# Nanobody design against a Patescibacteria heavy metal transporter

This site asks a binder to cover a small nonpolar patch while accommodating the charges around it. Leucine, valine and proline side chains lie among acidic residues, lysines and serines on a largely helical surface, and any polar group buried there gives up contact with water. The target is a heavy metal transporter from the Patescibacteria group, possibly just one domain of it.

Target sequence: MFNLLKKKQVGEQVTFTISGMHCVSCSMNIDGELEDLPGVVSAETSYAAGKSVVIFDSQKVSSEKIKSVIDSLGYTAVKSTSSSH

Starting nanobody: QVQLQESGGGLVQAGGSLRLSCAVSGITISNAYLYWYRQAPGKQRELVAIINRHGGTAYADSAKGRFTISRDNTKNTVYLQMDNLKPEDTAVYYCNATDRYNDYWGQGTQVTVSS

The two are predicted to dock like this:
């Protein structure tokens, strides 16, 4: 029953492959900086997977702006192209 | 009222340098993400450089090694040093400040690089 109460995330999704993370706190810092941007709904960065999944309102922020924030923290973010499968 | 005022643009020969400034009033920039964008005629506006609120920077591939973004929080000003300019750098350059709630833009300054 509680799984039926789970709210759907609203917004466009982008996934980044991130290189340069060397600790778990790196992923928490990425999430915090992204969630401080207007239009970002959620950010979930996995240190172990080297990926960040970001839900955002494309009318308020672009995936390119989101990438630029990650890059400015000293990492390299590349959009994952998974739509071909 | 928030204002972003770009200056320092102009006409320069290829290989030359310019320093753009963006004076910000109405907000303090210390907690803002600061950007330079540019828009060439007939093209979409593109990111050139970002400096985050901790001083970390990133650049578009076209600007790496030639452009340097910096900020001076005491003067409430962001800068773009542009070296080794090329004709393809010709564009209107825009300053942008983004905080948690708001996105602010300047009116732009023209940079023209002649061959």
């Amino acid at each position: 029953m509680f799984n039926l109460l789970k709210k759907k995330q609203v917004g466009e999704q982008v996934t980044f492959t991130i290189s340069g993370m060397h600790c778990v706190s790196c992923s928490m810092n990425i999430d915090g900086e992204l969630e401080d941007l207007p239009g970002v709904v959620s950010a979930e960065t996995s240190y172990a997977a080297g990926k960040s999944v970001v839900i955002f309102d494309s009318q308020k922020v672009s995936s390119e702006k989101i990438k630029s924030v990650i890059d400015s923290l000293g990492y390299t973010a590349v959009k994952s192209t998974s739509s071909s499968h | 009222q928030v204002q972003l005022q770009e200056s320092g643009g102009g006409l320069v020969q290829a290989g030359g340098s310019l320093r753009l400034s963006c004076a910000v009033s109405g907000i303090t920039i210390s907690n803002a993400y600061l950007y330079w964008y540019r828009q060439a005629p007939g093209k979409q506006r593109e990111l050139v450089a970002i400096i985050n609120r901790h001083g970390g920077t990133a650049y578009a591939d076209s600007a790496k090694g030639r452009f340097t973004i910096s900020r001076d929080n005491t003067k409430n000003t962001v800068y773009l040093q542009m070296d080794n300019l090329k004709p393809e750098d010709t564009a209107v350059y825009y300053c942008n400040a983004t905080d948690r709630y708001n996105d602010y833009w300047g009116q732009g300054t023209q940079v023209t690089v002649s061959s």

All structures and binding outcomes here are predictions, with no affinity measurements behind them. Residues are numbered sequentially along each chain, without an antibody numbering scheme.

At the start, the binder's CDR2 lies against the target helix carrying Ser68, Val69, Asp71 and Ser72, and also reaches Glu33 and Asp36. In CDR1, binder Tyr33 hydrogen-bonds to target Glu33 and rests on Leu37 and Val69. CDR3 meets target Asp36, Pro38 and Lys65. Each candidate makes one swap in the working design, the best version so far, and is compared with it.

## 1. His54 to Phe

Swapping His54 to Phe in CDR2 is expected to enhance affinity. The histidine hydrogen-bonds to target Glu33, whereas the phenyl ring lies against Glu33 and Leu73. Added nonpolar contact plausibly outweighs the lost bond, even though binder Tyr33 also loses touch with target Leu37. Phe54 enters the working design.

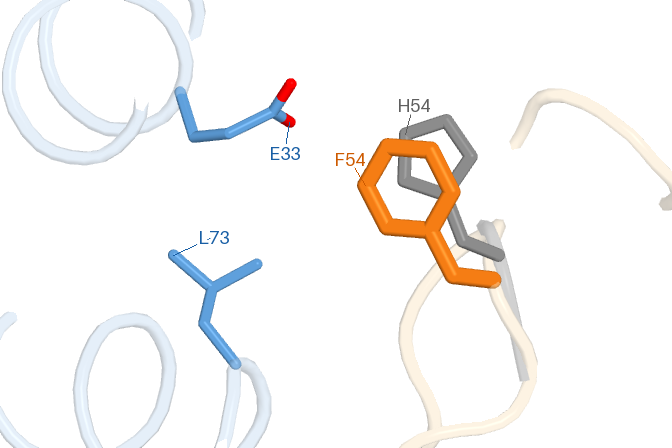
His54 to Phe beside target Glu33 and Leu73, with the old side chain in gray, the new one in orange and target residues in blue. These views use one predicted model apiece and draw its polar contacts as dashes; some don't hold up in repeat predictions, and the text doesn't count them.

## 2. Phe54 to Lys

Changing Phe54 to Lys gives a poorer predicted binder. The ring's contacts with target Glu33 and Leu73 disappear, and the lysine finds no lasting partner despite the acid nearby. A flexible, charged side chain may be better off in water here. Phe54 stays.

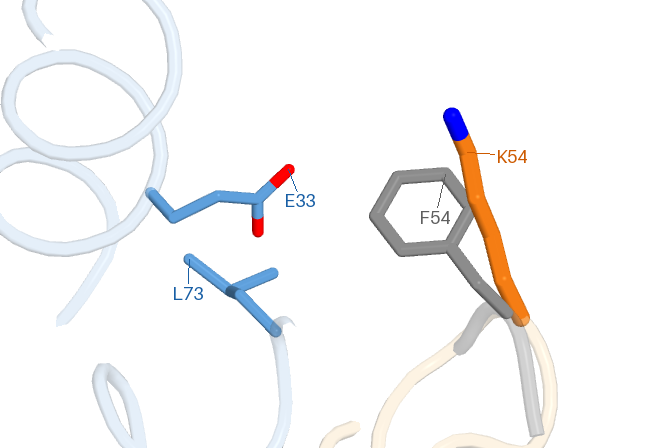
Phe54 to Lys, with target Glu33 and Leu73.

## 3. Gly56 to Leu

Gly56 to Leu, also in CDR2, is expected to reduce affinity sharply. Glycine only grazes target Ser72, and leucine does no more than brush Ser72 and Leu73, so the contacts do not explain the loss. The loop may depend on glycine's small size or unusual backbone freedom. The swap is dropped.

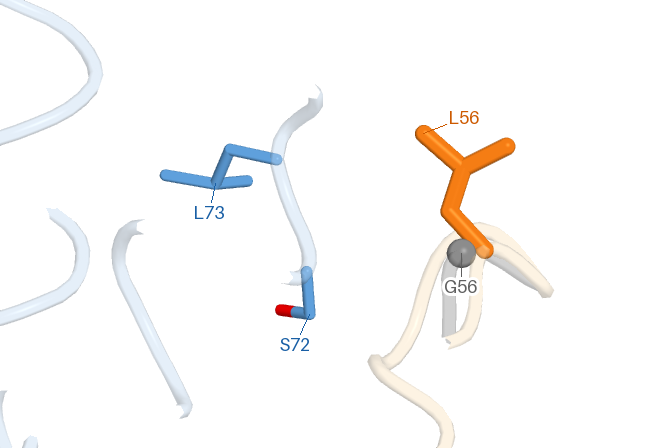
Gly56 to Leu, with target Ser72 and Leu73.

## 4. Ala58 to Ser

With Ala58 changed to Ser in CDR2, the candidate is a better predicted binder. Either residue sits against target Asp71 and Ser72, and the new hydroxyl shows no hydrogen bond to the target. Elsewhere, binder Thr98 gains contact with target Leu37. A small shift in how the nanobody sits could be responsible, but the local contacts offer no clear reason. Ser58 is carried forward.

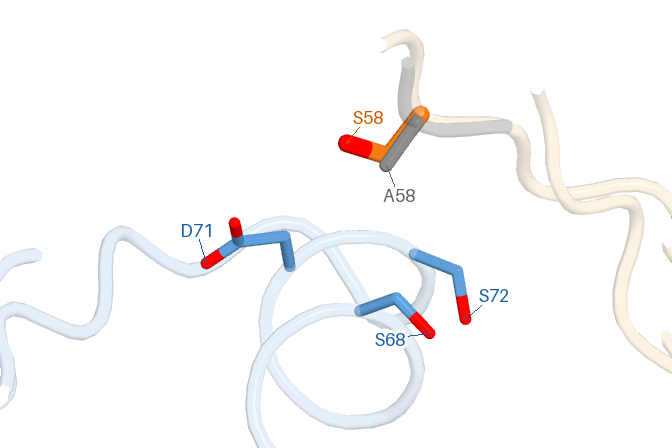
Ala58 to Ser, with target Ser68, Asp71 and Ser72.

## 5. Ala32 to Phe

Ala32 to Phe in CDR1 makes a far poorer predicted binder. Neither side chain stays in contact with the target. Binder Thr98 trades its contact with target Leu37 for a hydrogen bond to Lys65, and binder Arg100 gains a backbone-to-backbone hydrogen bond with target Asp36. These changes hardly account for so large a loss; the ring may instead crowd the binder's own loops. Ala32 remains.

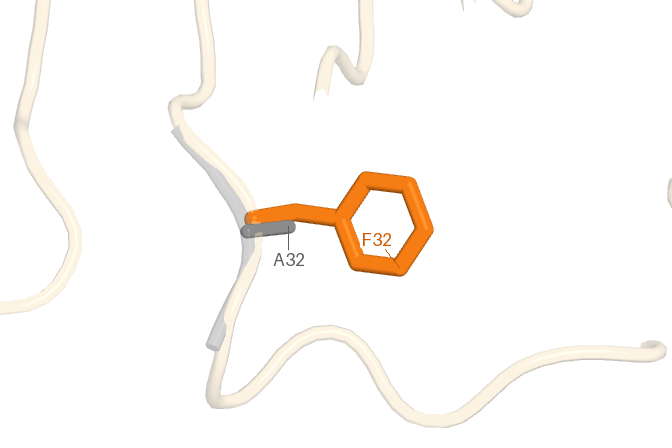
Ala32 to Phe, with no target residue near enough to draw.

## 6. Asp103 to Glu

Lengthening Asp103 to Glu in CDR3 is expected to reduce affinity. Both acids form a salt bridge with target Lys65, but their neighbours rearrange. Binder Asn96 loses its hydrogen bond to that lysine, while binder Thr98 gains one and leaves target Leu37. The extra methylene probably fits this cluster less well, even with the charge conserved. The working design keeps Asp103.

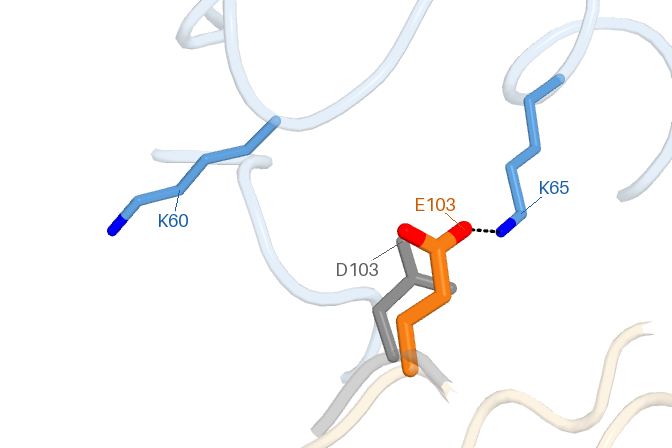
Asp103 to Glu, with target Lys60 and Lys65.

## 7. Asp99 to Asn

The candidate with Asp99 changed to Asn in CDR3 is a much poorer predicted binder. Both residues only skim target Asp36 and Pro38. Binder Thr98 again exchanges contact with target Leu37 for a hydrogen bond to Lys65, but the interface shows little else to explain the result. The carboxylate may help hold CDR3 in shape in a way the neutral amide cannot. Asp99 is retained.

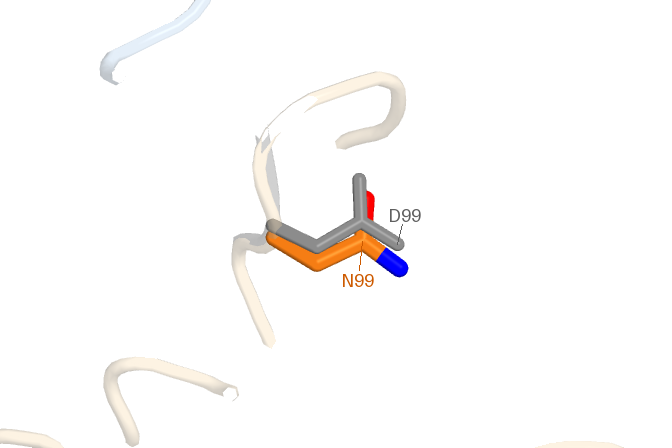
Asp99 to Asn, with no target residue close enough to be shown.

## 8. Arg100 to Tyr

Swapping Arg100 to Tyr in CDR3 is expected to reduce affinity. Arginine both rests against target Asp36 and forms a salt bridge with it. Tyrosine preserves the contact but has no positive charge, which suggests that charge pairing is a useful part of this interaction. Arg100 stays.

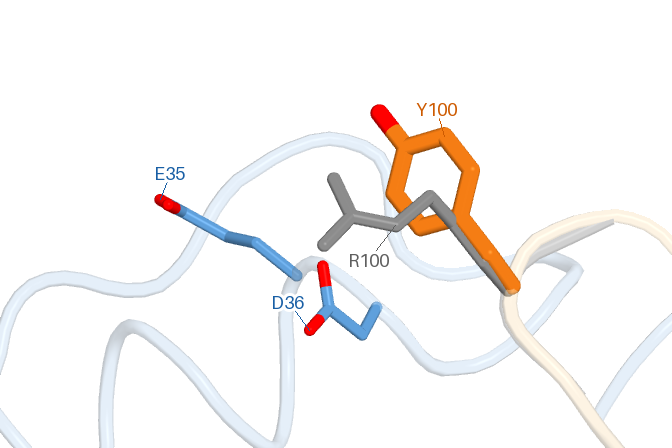
Arg100 to Tyr, with target Glu35 and Asp36.

## 9. Asn52 to Leu

Asn52 to Leu in CDR2 yields a far poorer predicted binder. Asparagine fits against target Ser72 and hydrogen-bonds to its side chain and backbone. The leucine variant cannot be placed reliably on the target, so it has no contacts to compare. Leucine changes both shape and polarity, and this candidate cannot separate those effects. The swap is rejected.

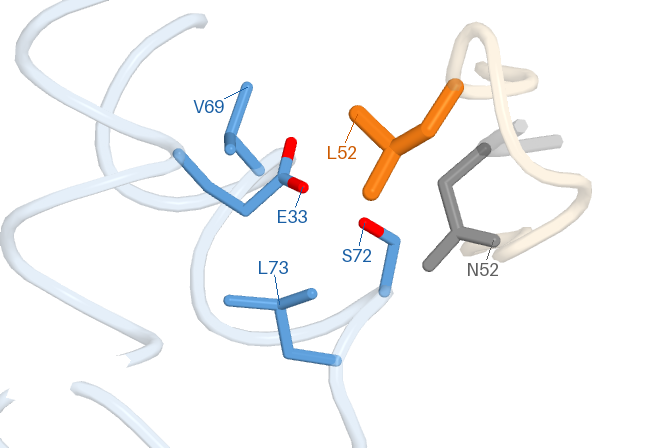
Asn52 to Leu, with target Glu33, Val69, Ser72 and Leu73.

## 10. Tyr35 to Leu

Changing Tyr35 to Leu in CDR1 is expected to enhance affinity. Both side chains lie against target Lys65, so the differences are in the surroundings. Binder Tyr33 regains target Leu37, binder Leu47 in the framework meets target Ser68, and binder Thr98 hydrogen-bonds to Lys65.

In exchange, binder Ile50 leaves target Ser72, binder Phe54 leaves target Glu33, and binder Asn96 loses its bond to Lys65. The smaller side chain seems to let the nanobody settle differently against the helix. Leu35 joins Phe54 and Ser58 in the working design.

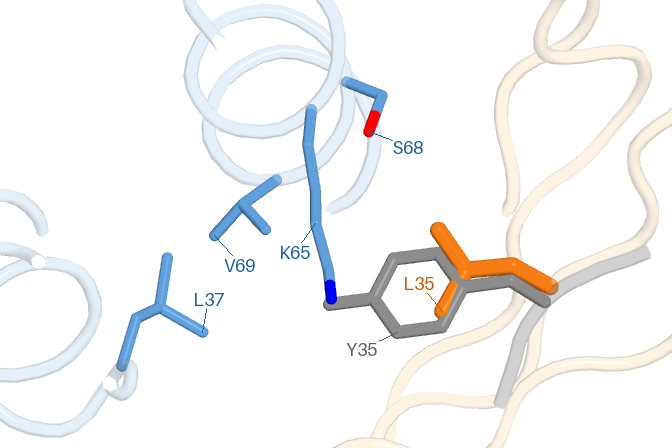
Tyr35 to Leu, with target Leu37, Lys65, Ser68 and Val69.

## 11. Asn52 to Ser

Asn52 to Ser leaves predicted affinity about the same. Serine still touches target Ser72 but lacks asparagine's hydrogen bonds. Meanwhile, binder Ile50 recovers contact with Ser72, and binder Phe54 with target Glu33. The hydrogen bonds therefore look dispensable with a small polar residue here, perhaps because the recovered packing compensates. With no advantage from the swap, Asn52 remains.

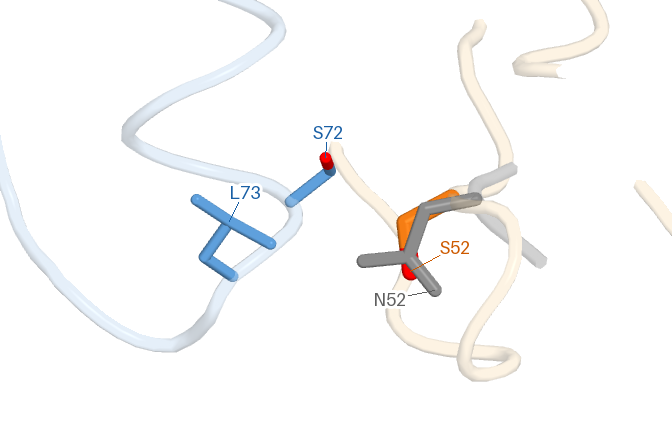
Asn52 to Ser, with target Ser72 and Leu73.

## 12. Asn52 to Ile

Swapping Asn52 to Ile is expected to reduce affinity greatly. Isoleucine contacts target Ser72 and Leu73 without hydrogen-bonding to either. Serine also gives up the bonds and is tolerated, so their loss alone is an insufficient explanation. Taken with the leucine result, this suggests that a bulky nonpolar group fits badly against the target's serine. Asn52 is kept.

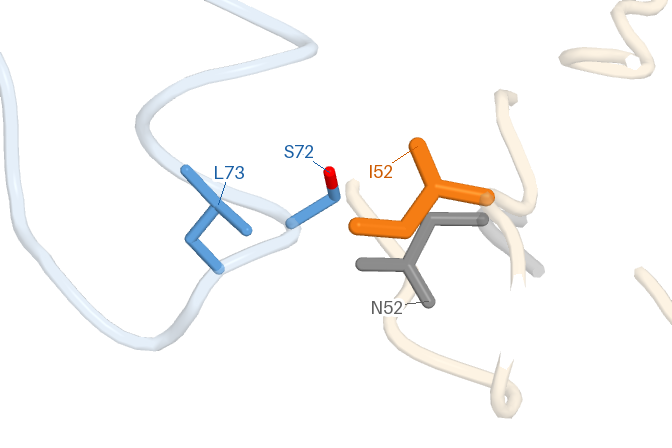
Asn52 to Ile, with target Ser72 and Leu73.

## 13. Ser58 to Ala

Returning Ser58 to Ala gives a comparable predicted binder. In the current working design, either residue rests on target Asp71. Serine's earlier benefit is no longer evident, possibly because the interface has shifted with Leu35: the value of a swap can depend on the rest of the sequence. Ser58 stays in place.

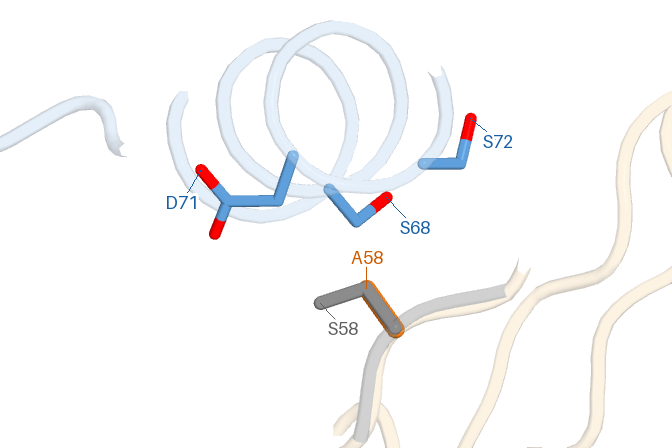
Ser58 to Ala, with target Ser68, Asp71 and Ser72.

## 14. Ala32 to Phe

Ala32 to Phe, now made alongside Leu35, is expected to reduce affinity. Neither residue engages the target steadily, and binder Arg100 again picks up a backbone hydrogen bond with target Asp36. The penalty is milder than before but still unexplained by the contacts. Its appearance in both settings fits the idea that the binder has little room for a ring here. Ala32 is retained.

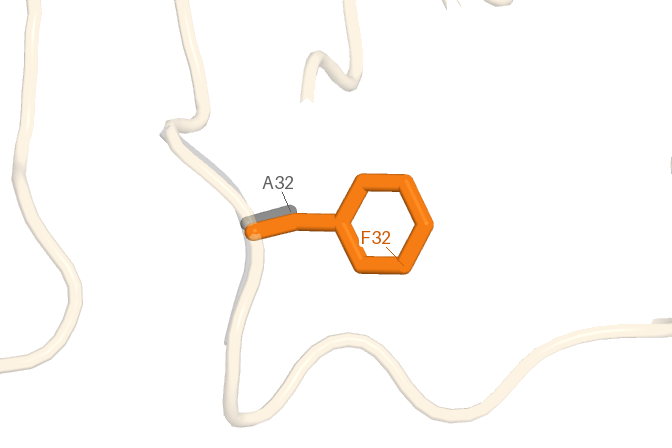
Ala32 to Phe, with no target residue within drawing range.

## 15. Thr98 to Asp

With Thr98 changed to Asp in CDR3, the candidate is a poorer predicted binder. Contact with target Pro38 and Lys65 persists, and the hydrogen bond to Lys65 becomes a salt bridge. That pairing may not repay the cost of stripping water from a carboxylate next to proline, especially as binder Asp103 already pairs with the same lysine. Thr98 stays.

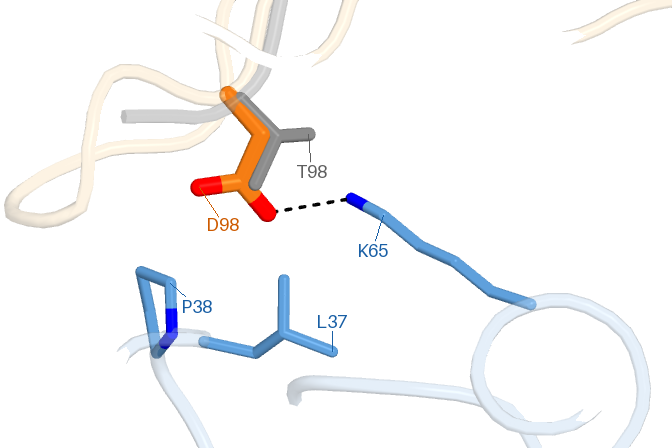
Thr98 to Asp, with target Leu37, Pro38 and Lys65.

## 16. Asp103 to Trp

Asp103 to Trp is expected to reduce affinity by a wide margin. The indole reaches target Pro38 and Lys60, but the salt bridge to Lys65 is gone. The new surface contact apparently cannot replace that charge pair, consistent with the smaller penalty for glutamate, which preserves it. The swap is discarded.

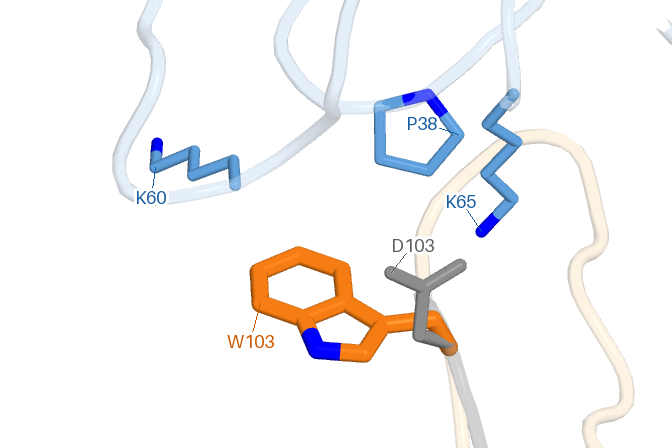
Asp103 to Trp, with target Pro38, Lys60 and Lys65.

## 17. Tyr33 to Trp

Enlarging binder Tyr33 to Trp in CDR1 makes little difference to predicted affinity. Tryptophan keeps the hydrogen bond to target Glu33 and the contacts with Leu37 and Val69. It also lies against Glu33 and Asp36, while binder Arg53 gains a salt bridge to Asp36. Either ring seems able to combine hydrogen bonding with nonpolar cover, and the extra contacts bring no evident benefit. Tyr33 remains.

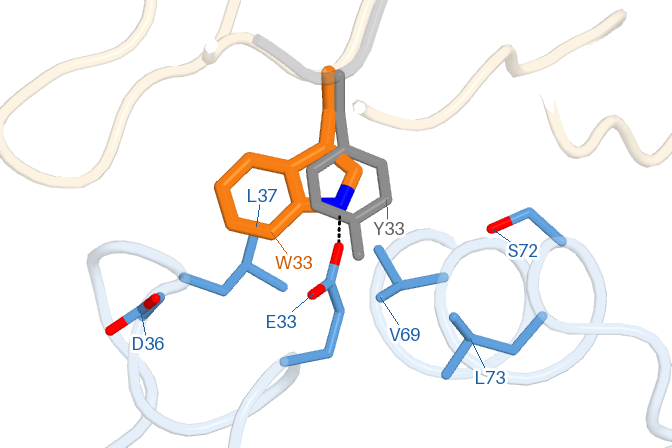
Tyr33 to Trp, with target Glu33, Asp36, Leu37, Val69, Ser72 and Leu73.

## 18. Thr98 to Glu

Changing Thr98 to Glu produces a much poorer predicted binder. Threonine fits against target Pro38 and Lys65 and hydrogen-bonds to the lysine, whereas the glutamate variant yields no trustworthy binding arrangement. Since aspartate also loses ground, negative charge is probably unwelcome here, and extra length may compound the problem. The working design keeps Thr98.

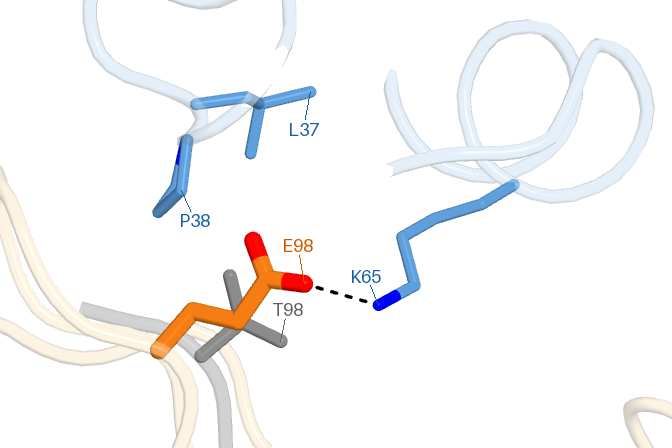
Thr98 to Glu, with target Leu37, Pro38 and Lys65.

## 19. Ile50 to Leu

Ile50 to Leu in CDR2 is expected to leave affinity essentially unchanged. Both isomers cover target Ser68 and Val69. Binder Ser58 gains contact with Ser68 as binder Leu47 loses it. This patch appears to accept either branching pattern in a nonpolar side chain of this size. Ile50 is retained.

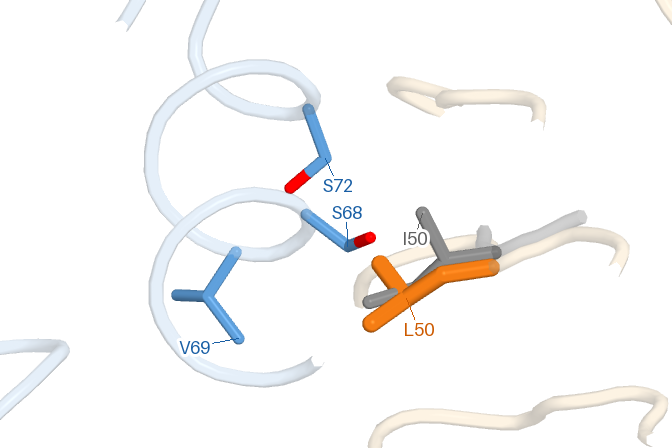
Ile50 to Leu, with target Ser68, Val69 and Ser72.

## The resulting design and what the target favors

The best design overall is candidate 10, which combines His54 to Phe, Ala58 to Ser and Tyr35 to Leu. It is a far better predicted binder than the starting nanobody, and its interface is modelled with confidence.

Final sequence: QVQLQESGGGLVQAGGSLRLSCAVSGITISNAYLLWYRQAPGKQRELVAIINRFGGTSYADSAKGRFTISRDNTKNTVYLQMDNLKPEDTAVYYCNATDRYNDYWGQGTQVTVSS

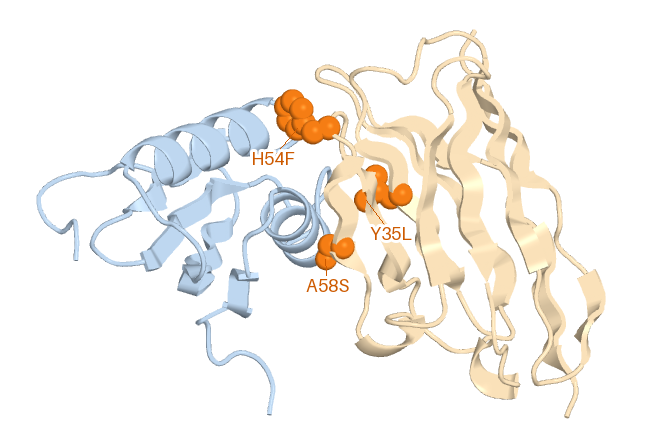
The whole final complex, with the target in pale blue, the binder in pale orange and side chains that differ from the start as orange spheres.

Over the nonpolar patch and adjoining helix, the predictions favor a hydrogen-bonding aromatic, Tyr or Trp, at binder position 33, spanning target Glu33, Leu37 and Val69. They accept Ile or Leu at 50 against target Ser68 and Val69, and prefer Leu to Tyr at 35 beside target Lys65. Binder Leu47 adds framework contact with target Glu64 and Ser68.

Among the charges, they favor binder Asp103 and a neutral Thr98 at target Lys65, and binder Arg100 at target Asp36. Binder Arg53 pairs with target Glu33, although no swap tests its importance. Elsewhere in CDR2, position 52 suits a compact polar residue, Asn or Ser, and 58 accepts Ser or Ala. Phe is the best residue tried at 54, though it is not among the firm contacts of the final model.

The predictions argue against bulky nonpolar residues at binder position 52, Lys at 54, acids at 98, Tyr at 100, and Glu or Trp at 103. They also favor keeping binder Ala32, Gly56 and Asp99, which make little or no target contact but where every swap tried lowers predicted affinity.